# Reading a Binding Surface: A Small Helical Protein Against an AlpA Family Regulator

Picture a phenylalanine in a loop, next to a methionine and just ahead of a strand. An aromatic ring like that, at the surface of a protein, is something a binder can cover. It belongs to our target, an AlpA family phage regulatory protein from Flavobacterium sp., shown here as a sequence that may be only one of its domains. Nobody has measured any of the binding described here: the structures are computed, and so is every verdict on them.

Target sequence: MKPVKILRLPEVLERYGKKETSYREAMASGLVPMFVQLGGRSVGVPEHELDQVIRARIAGLSDDEIRKLVTRIHEERARIAAELIGGAA

Starting binder, a 94-residue minibinder: GDDADELFAELVEALNEDDRFSDLANDEKFRWPIEYMRDAIRSVEENGDEEAILAVFRTLLQWFAYNFFYDNEELAEEFIRLVERVIERYRREQ

That phenylalanine is the target's Phe35, and the methionine is Met34. On one side lies a target helix with Arg24, Met27 and Ala28; on the other, a long helix runs from Arg67 past His74 and Ala78 to Ile85. The binder met this surface mostly with its third and fourth helices. Each mutant below was compared with the baseline, meaning the best design so far.

## The Gln37 edge and the Thr71 face

The first mutant had arginine in place of Gln62, on the binder's helix 4. It was predicted to bind about as well as the baseline. Gln62 had no steady contact with the target, and the model gave Arg62 no settled position, so there was little to separate the two. The baseline stayed as it was.

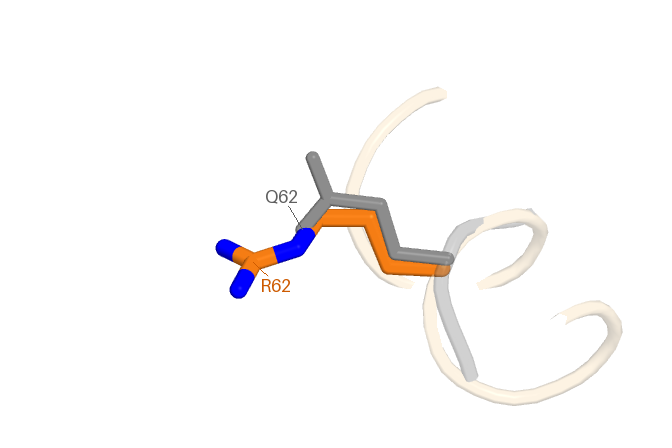
Arginine in place of Gln62, old side chain gray and new one orange, with no target residue close enough to be drawn. Each close-up shows one of several predicted models, with close polar atoms joined by dashes; the text counts only contacts that most of the models share.

Next came tryptophan in place of Tyr66, also on helix 4. Predicted binding was again level with the baseline. Tyr66 lay against the target's Gln37, and so did Trp66. Elsewhere the binder's Pro33 picked up a contact with the target's Ala28. One large aromatic had replaced another, which may be why little moved. The baseline was unchanged.

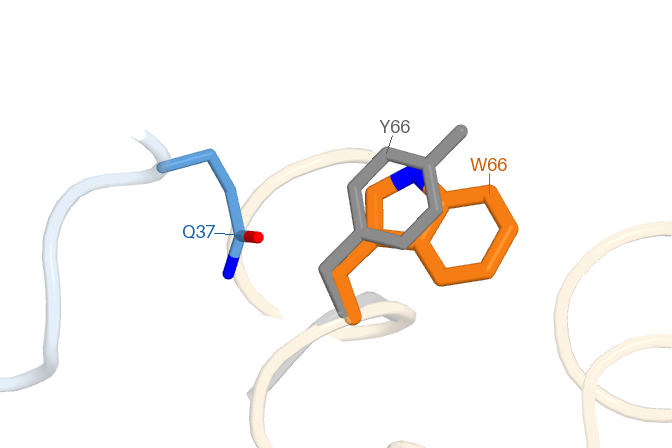
Tryptophan in place of Tyr66, with the target's Gln37.

The third mutant put phenylalanine in place of Tyr36, on helix 3. The model saw no real difference in binding. Tyr36 had rested on the target's Gly30 and Thr71; Phe36 leaned on His74 and Glu75 instead. Binder residue Leu60 gained a contact with Ala78, while Trp32 lost one with Arg67 and Asp39 came near the like-charged Glu75. The aromatic ring survived the change, and that was perhaps enough. The baseline kept its tyrosine.

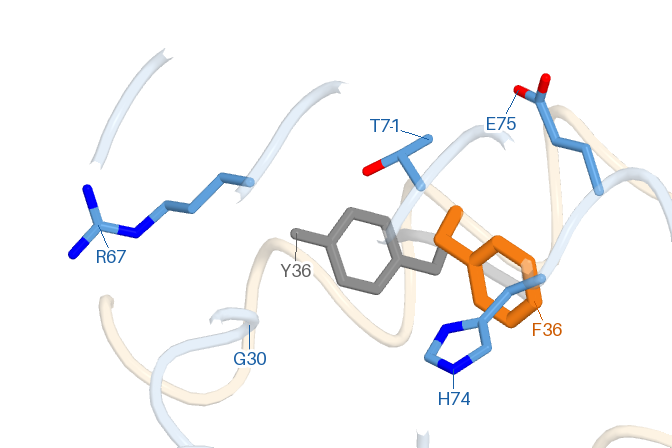
Phenylalanine in place of Tyr36, with the target's Gly30, Arg67, Thr71, His74 and Glu75.

Then position 66 returned, with aspartate in place of Tyr66. This mutant, too, was predicted to bind about equally well. Even the short, charged Asp66 stayed in contact with the target's Gln37. Aromatic or acidic, the side chain here seemed to matter little to the prediction. The baseline was still the starting design.

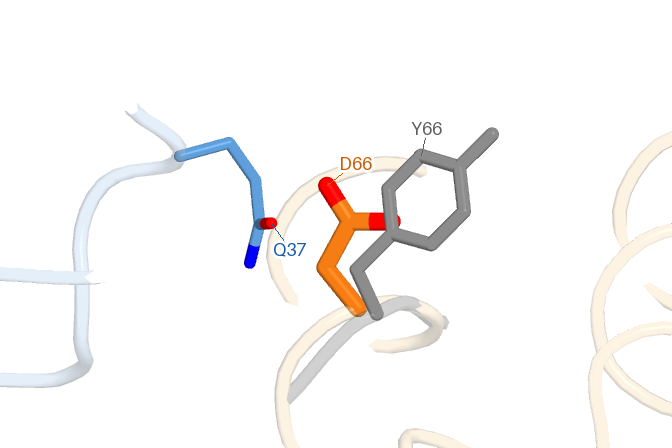
Aspartate in place of Tyr66, with the target's Gln37.

## Met27, Ala28 and the Met34 loop

Two changes arrived together in the next mutant: histidine in place of Phe68, on helix 4, and alanine in place of Glu73, on helix 5. The pair was predicted to impair binding, plainly though not drastically. Phe68 had covered the target's Met27 and Ala28, whereas His68 had no reliable placement. Glu73 had only grazed the target's Arg41, and Ala73 was not placed with confidence either. A more polar ring probably suits that greasy patch less well, but the two changes were never separated. Neither was kept.

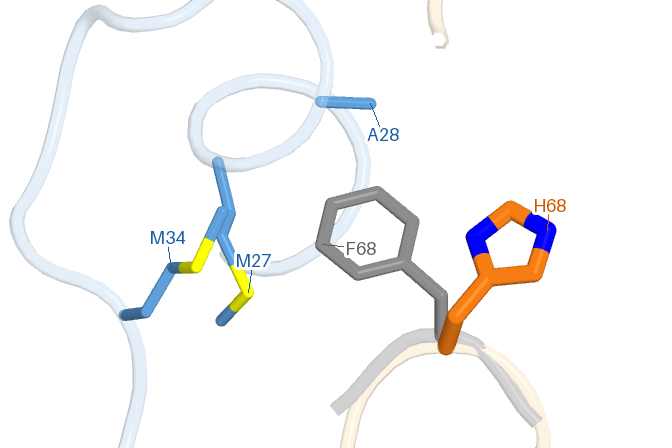
Histidine in place of Phe68, laid onto the earlier design's pose, with the target's Met27, Ala28 and Met34.

The following mutant had serine in place of Asn67, on helix 4. It was more likely to bind, by the model, and clearly so. Asn67 had made a backbone hydrogen bond to the target's Arg24, a side-chain hydrogen bond to the backbone of Phe35, and contacts with Met27, Met34 and Phe35. Ser67 kept both hydrogen bonds and both methionines, giving up only the packing against Phe35. Meanwhile Pro33 reached Ala28, and Tyr36 gained contact with Arg67 and a hydrogen bond to its backbone. The smaller side chain may have let the chains settle closer. Ser67 was carried forward into the new baseline.

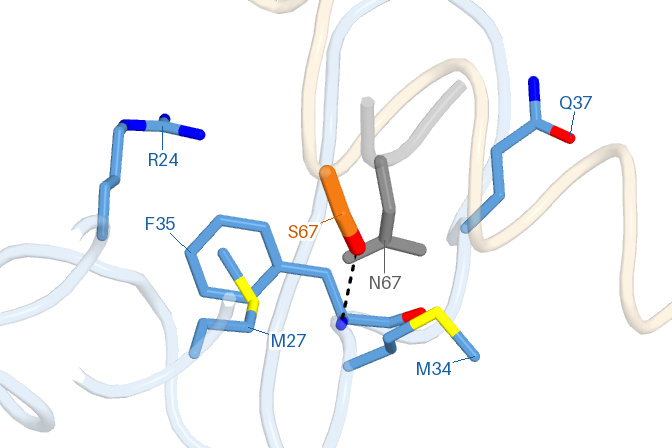
Serine in place of Asn67, with the target's Arg24, Met27, Met34, Phe35 and Gln37.

Another double mutant followed: leucine in place of Lys29, in a loop, and isoleucine in place of Leu60, on helix 4. Together they were predicted to impair binding. Residue 29 skimmed the target's Ala28 before and after, and residue 60 had no steady contact in either form. The losses lay elsewhere: Trp32 from Arg67, Pro33 from Ala28, and Tyr36's hydrogen bond to the backbone of Gly30. Why these changes should cause that, the contacts don't say. The baseline held.

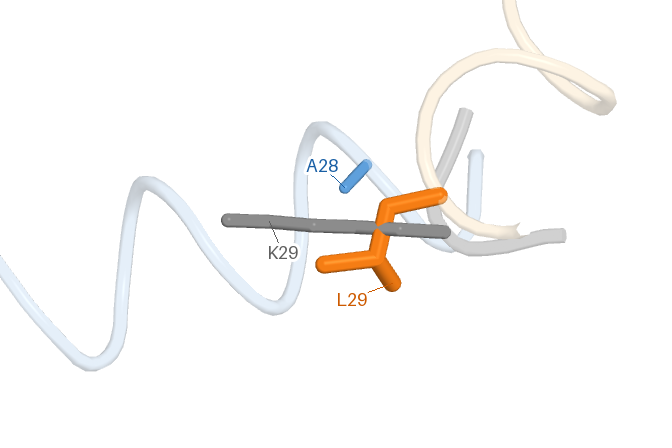
Leucine in place of Lys29, with the target's Ala28.

## The long helix from His74 to Ala82

Glutamate in place of Ala40, on helix 3, was the next change. It was predicted to impair binding severely. Ala40 sat just within reach of the target's His74, Glu75 and Ala78, and the model could not place Glu40 with confidence. Glutamate is much larger than alanine, and this spot probably has little room to spare. Ala40 stayed in the baseline.

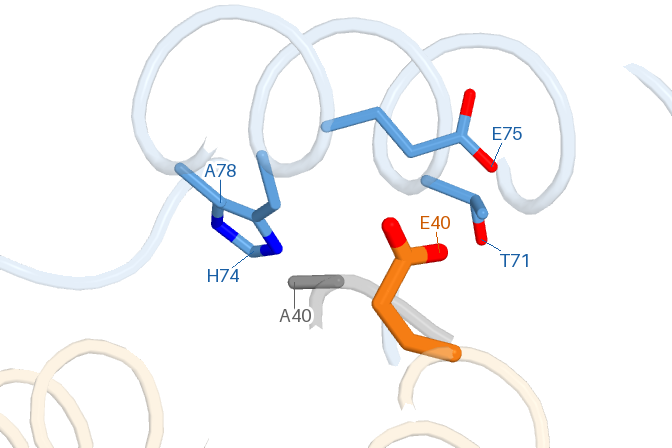
Glutamate in place of Ala40, with the target's Thr71, His74, Glu75 and Ala78.

A few residues along the same helix, aspartate in place of Val44 was tried. By the model, this mutant was far less likely to bind. Val44 had nestled against the target's Ala78 and Ala82, and Asp44 found no dependable position there. A negative charge is a poor match for two alanines, which likely explains much of the loss. The baseline retained its valine.

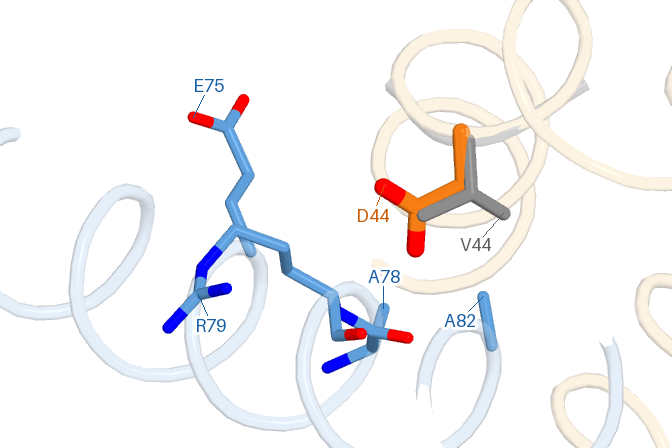
Aspartate in place of Val44, laid onto the earlier design's pose, with the target's Glu75, Ala78, Arg79 and Ala82.

## Ala28, Met34 and Phe35

Now to the start of helix 3, with isoleucine in place of Pro33. Predicted binding fell steeply. Pro33 had touched the target's Ala28; Ile33 was left without a trustworthy pose. Both side chains are greasy, so polarity can't account for the drop, and the contacts offer no fuller answer. Proline remained.

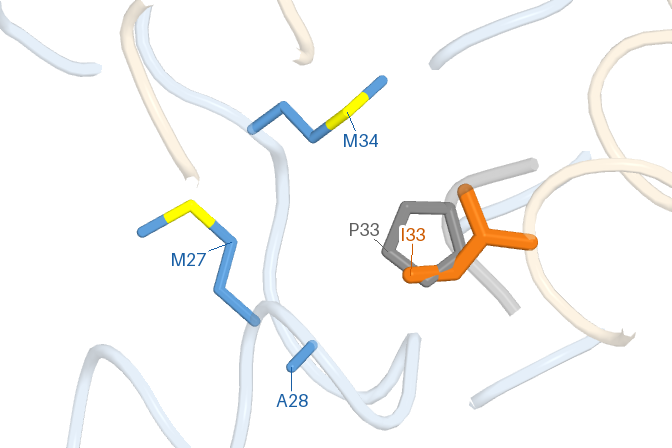
Isoleucine in place of Pro33, with the target's Met27, Ala28 and Met34.

Tyrosine in place of Phe64, on helix 4, made the next mutant. It was less likely to bind, by the model. Phe64 had pressed against the target's Met34, and no firm position emerged for Tyr64. The two differ by a single hydroxyl, and that added polarity may be unwelcome beside a methionine. The baseline went on with Phe64.

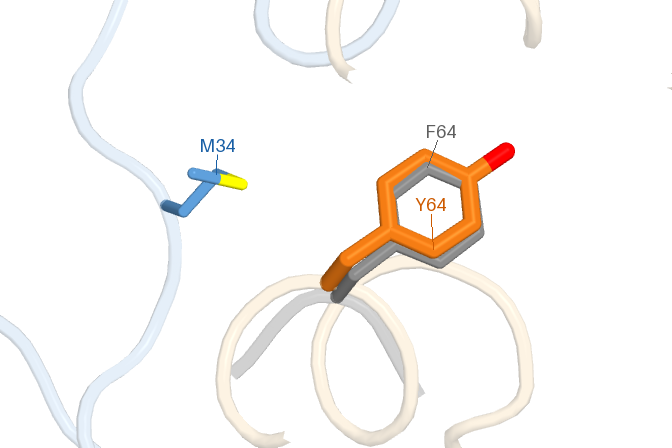
Tyrosine in place of Phe64, with the target's Met34.

One position earlier on the helix, asparagine in place of Trp63 was tried. It was predicted to improve binding by a wide margin. Trp63 had spread over the target's Phe35, Val36 and Arg77. Asn63 held on to Phe35 alone, but its side chain made a hydrogen bond to the backbone of Gln37. Trading greasy coverage for a polar bond probably suited this strand edge. The new baseline carried Asn63 along with Ser67.

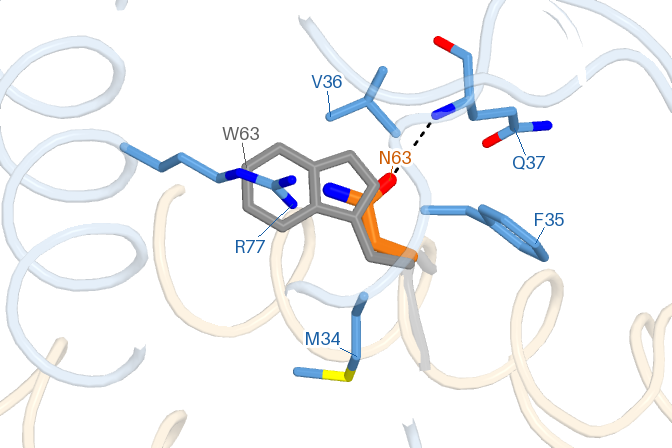
Asparagine in place of Trp63, with the target's Met34, Phe35, Val36, Gln37 and Arg77.

## Ile85, Arg41 and His74 again

The next mutant joined leucine in place of Ala55, on helix 4, to valine in place of Glu73, on helix 5. The combination was predicted to impair binding. Leu55 rested on the target's Ile85 just as Ala55 had. Glu73, by now in a salt bridge with the target's Arg41, gave way to a valine that touched Arg41 without pairing its charge. Val56 also lost Ala81, though Asn63 gained Val36. The missing charge pair is a plausible culprit, but the changes came together and the blame can't be assigned. Both were dropped.

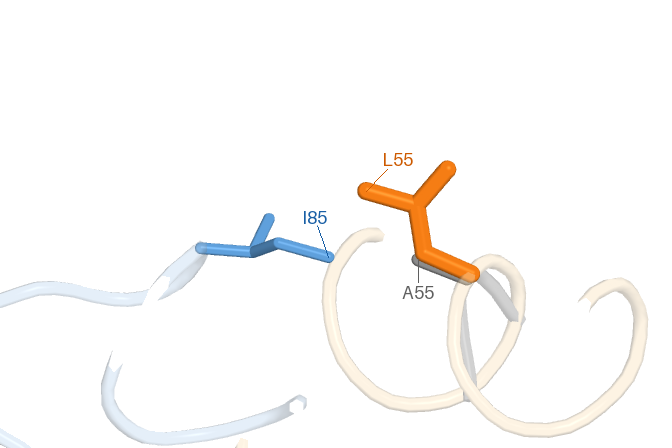
Leucine in place of Ala55, with the target's Ile85.

Position 40 came up again, this time with valine in place of Ala40. The predicted loss of binding was large. Ala40 had sat on the target's His74, while Val40 only brushed Thr71 and Glu75. Nearby, Ser43 let go of Glu75, Val44 of Ala78 and Ala55 of Ile85. Valine carries no charge, so its extra bulk is the likelier problem. The baseline kept alanine.

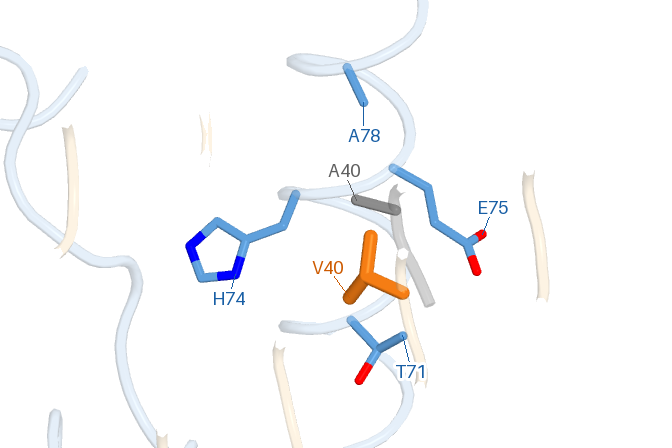
Valine in place of Ala40, with the target's Thr71, His74, Glu75 and Ala78.

## The loop after helix 4, and back to Gln37 and Thr71

Proline in place of Phe69, in the loop that follows helix 4, was next. The model put this mutant far below the baseline for binding. Yet neither Phe69 nor Pro69 had a steady contact with the target. Asn63 gained Val36, and the binder's Asp71 came close to the like-charged Glu20 of the target. That is a thin explanation for so large a drop. Phe69 stayed.

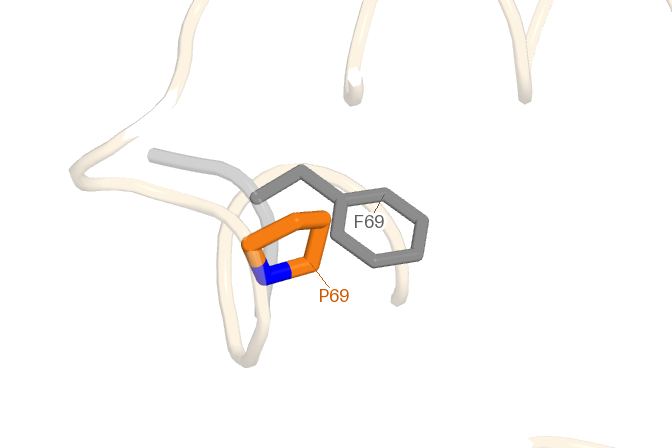
Proline in place of Phe69, with no target residue close enough to be drawn.

Arginine in place of Gln62 then reappeared, now paired with alanine in place of Glu88 on helix 5. The pair was predicted to improve binding, by a clear step. Gln62 had only grazed the target's Gln37; Arg62 lay against it and formed a hydrogen bond. Residue 88 had no steady contact in either form. Ala40 also gained Glu75, and Asn63 gained Val36. Arginine's longer reach may have helped, but the same change alone had made no difference in the starting design, and here it was not tested without its partner. Both changes joined Asn63 and Ser67 in the baseline.

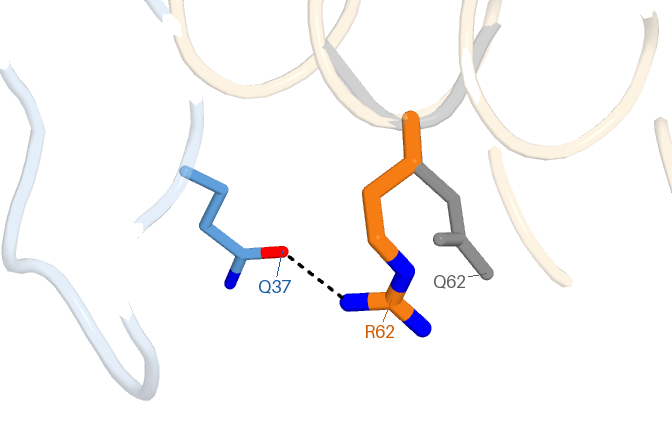
Arginine in place of Gln62, with the target's Gln37.

Arginine in place of Tyr36, on helix 3, came with threonine in place of Ala52, on helix 4. This mutant was far less likely to bind, by the model. Tyr36 had covered the target's Met34, Val70, Thr71 and His74, and Arg36 kept only Thr71. Thr52 settled on Ala82 and Ile85, which Ala52 had merely skirted. Trp32 gained Gly30, but Phe30 lost Ala28 and Ala40 lost His74. A charged side chain is probably a weak substitute for an aromatic one over Met34 and Val70, though the partner change clouds the verdict. The baseline didn't move.

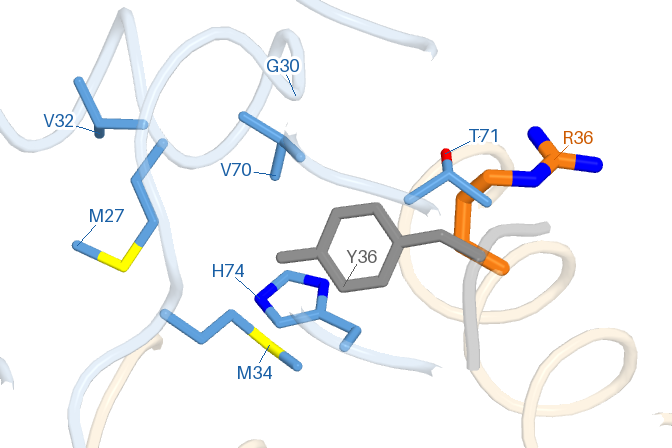
Arginine in place of Tyr36, with the target's Met27, Gly30, Val32, Met34, Val70, Thr71 and His74.

Proline in place of Phe69 was tried once more, in the updated baseline. It was again predicted to impair binding, plainly this time rather than drastically. Residue 69 still had no steady target contact, but Phe30 lost Ala28, Ala40 lost Glu75 and Tyr70 lost Arg24. How the change led to those losses isn't visible in the contacts. Phe69 was retained.

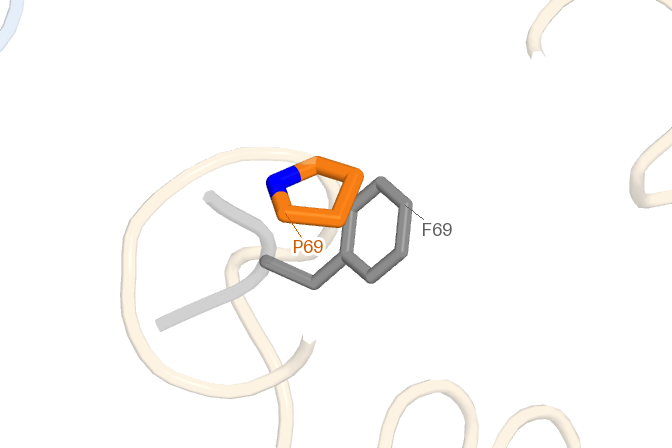
Proline in place of Phe69, with no target residue close enough to be drawn.

## The whole surface

The best design overall carried Arg62, Asn63, Ser67 and Ala88, and was predicted to bind far better than the starting one.

Final binder: GDDADELFAELVEALNEDDRFSDLANDEKFRWPIEYMRDAIRSVEENGDEEAILAVFRTLLRNFAYSFFYDNEELAEEFIRLVERVIARYRREQ

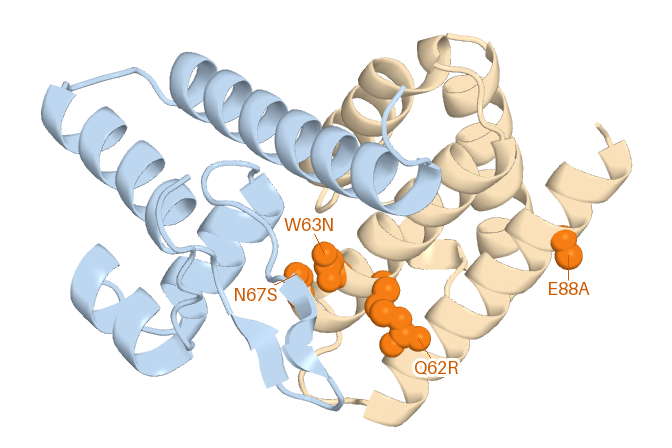
The whole final complex, target pale blue and binder pale orange, with the side chains that differ from the start as orange spheres.

So what does this target want? Around Phe35, the predictions favor small, polar side chains that hydrogen-bond to the target's backbone: asparagine at 63 and serine at 67, each supported by a mutant of its own. Arginine at 62 may help through Gln37, but that gain came with alanine at 88.

Over Met27, Ala28 and Met34, they favor greasy and aromatic residues. Phe64 did better than tyrosine, and Pro33 much better than isoleucine. Phe68 probably belongs here too, though its only test was shared. Tyr36 tolerated phenylalanine, so an aromatic ring looks like the safe choice there.

Against the long helix, the predictions favor a close, uncharged fit: alanine at 40, where both larger side chains fared badly, and valine rather than aspartate at 44. Glu73 facing Arg41 is worth keeping, with the caution that both of its replacements came alongside other changes.

What should be avoided is bulk at 40, charge at 44, and proline at 69, which did poorly twice without any target contact to explain it. Position 66 looked forgiving, at least in the starting design. The broader lesson is that covering more surface isn't always favored: at position 63, the predictions preferred one well-matched polar contact to a large aromatic.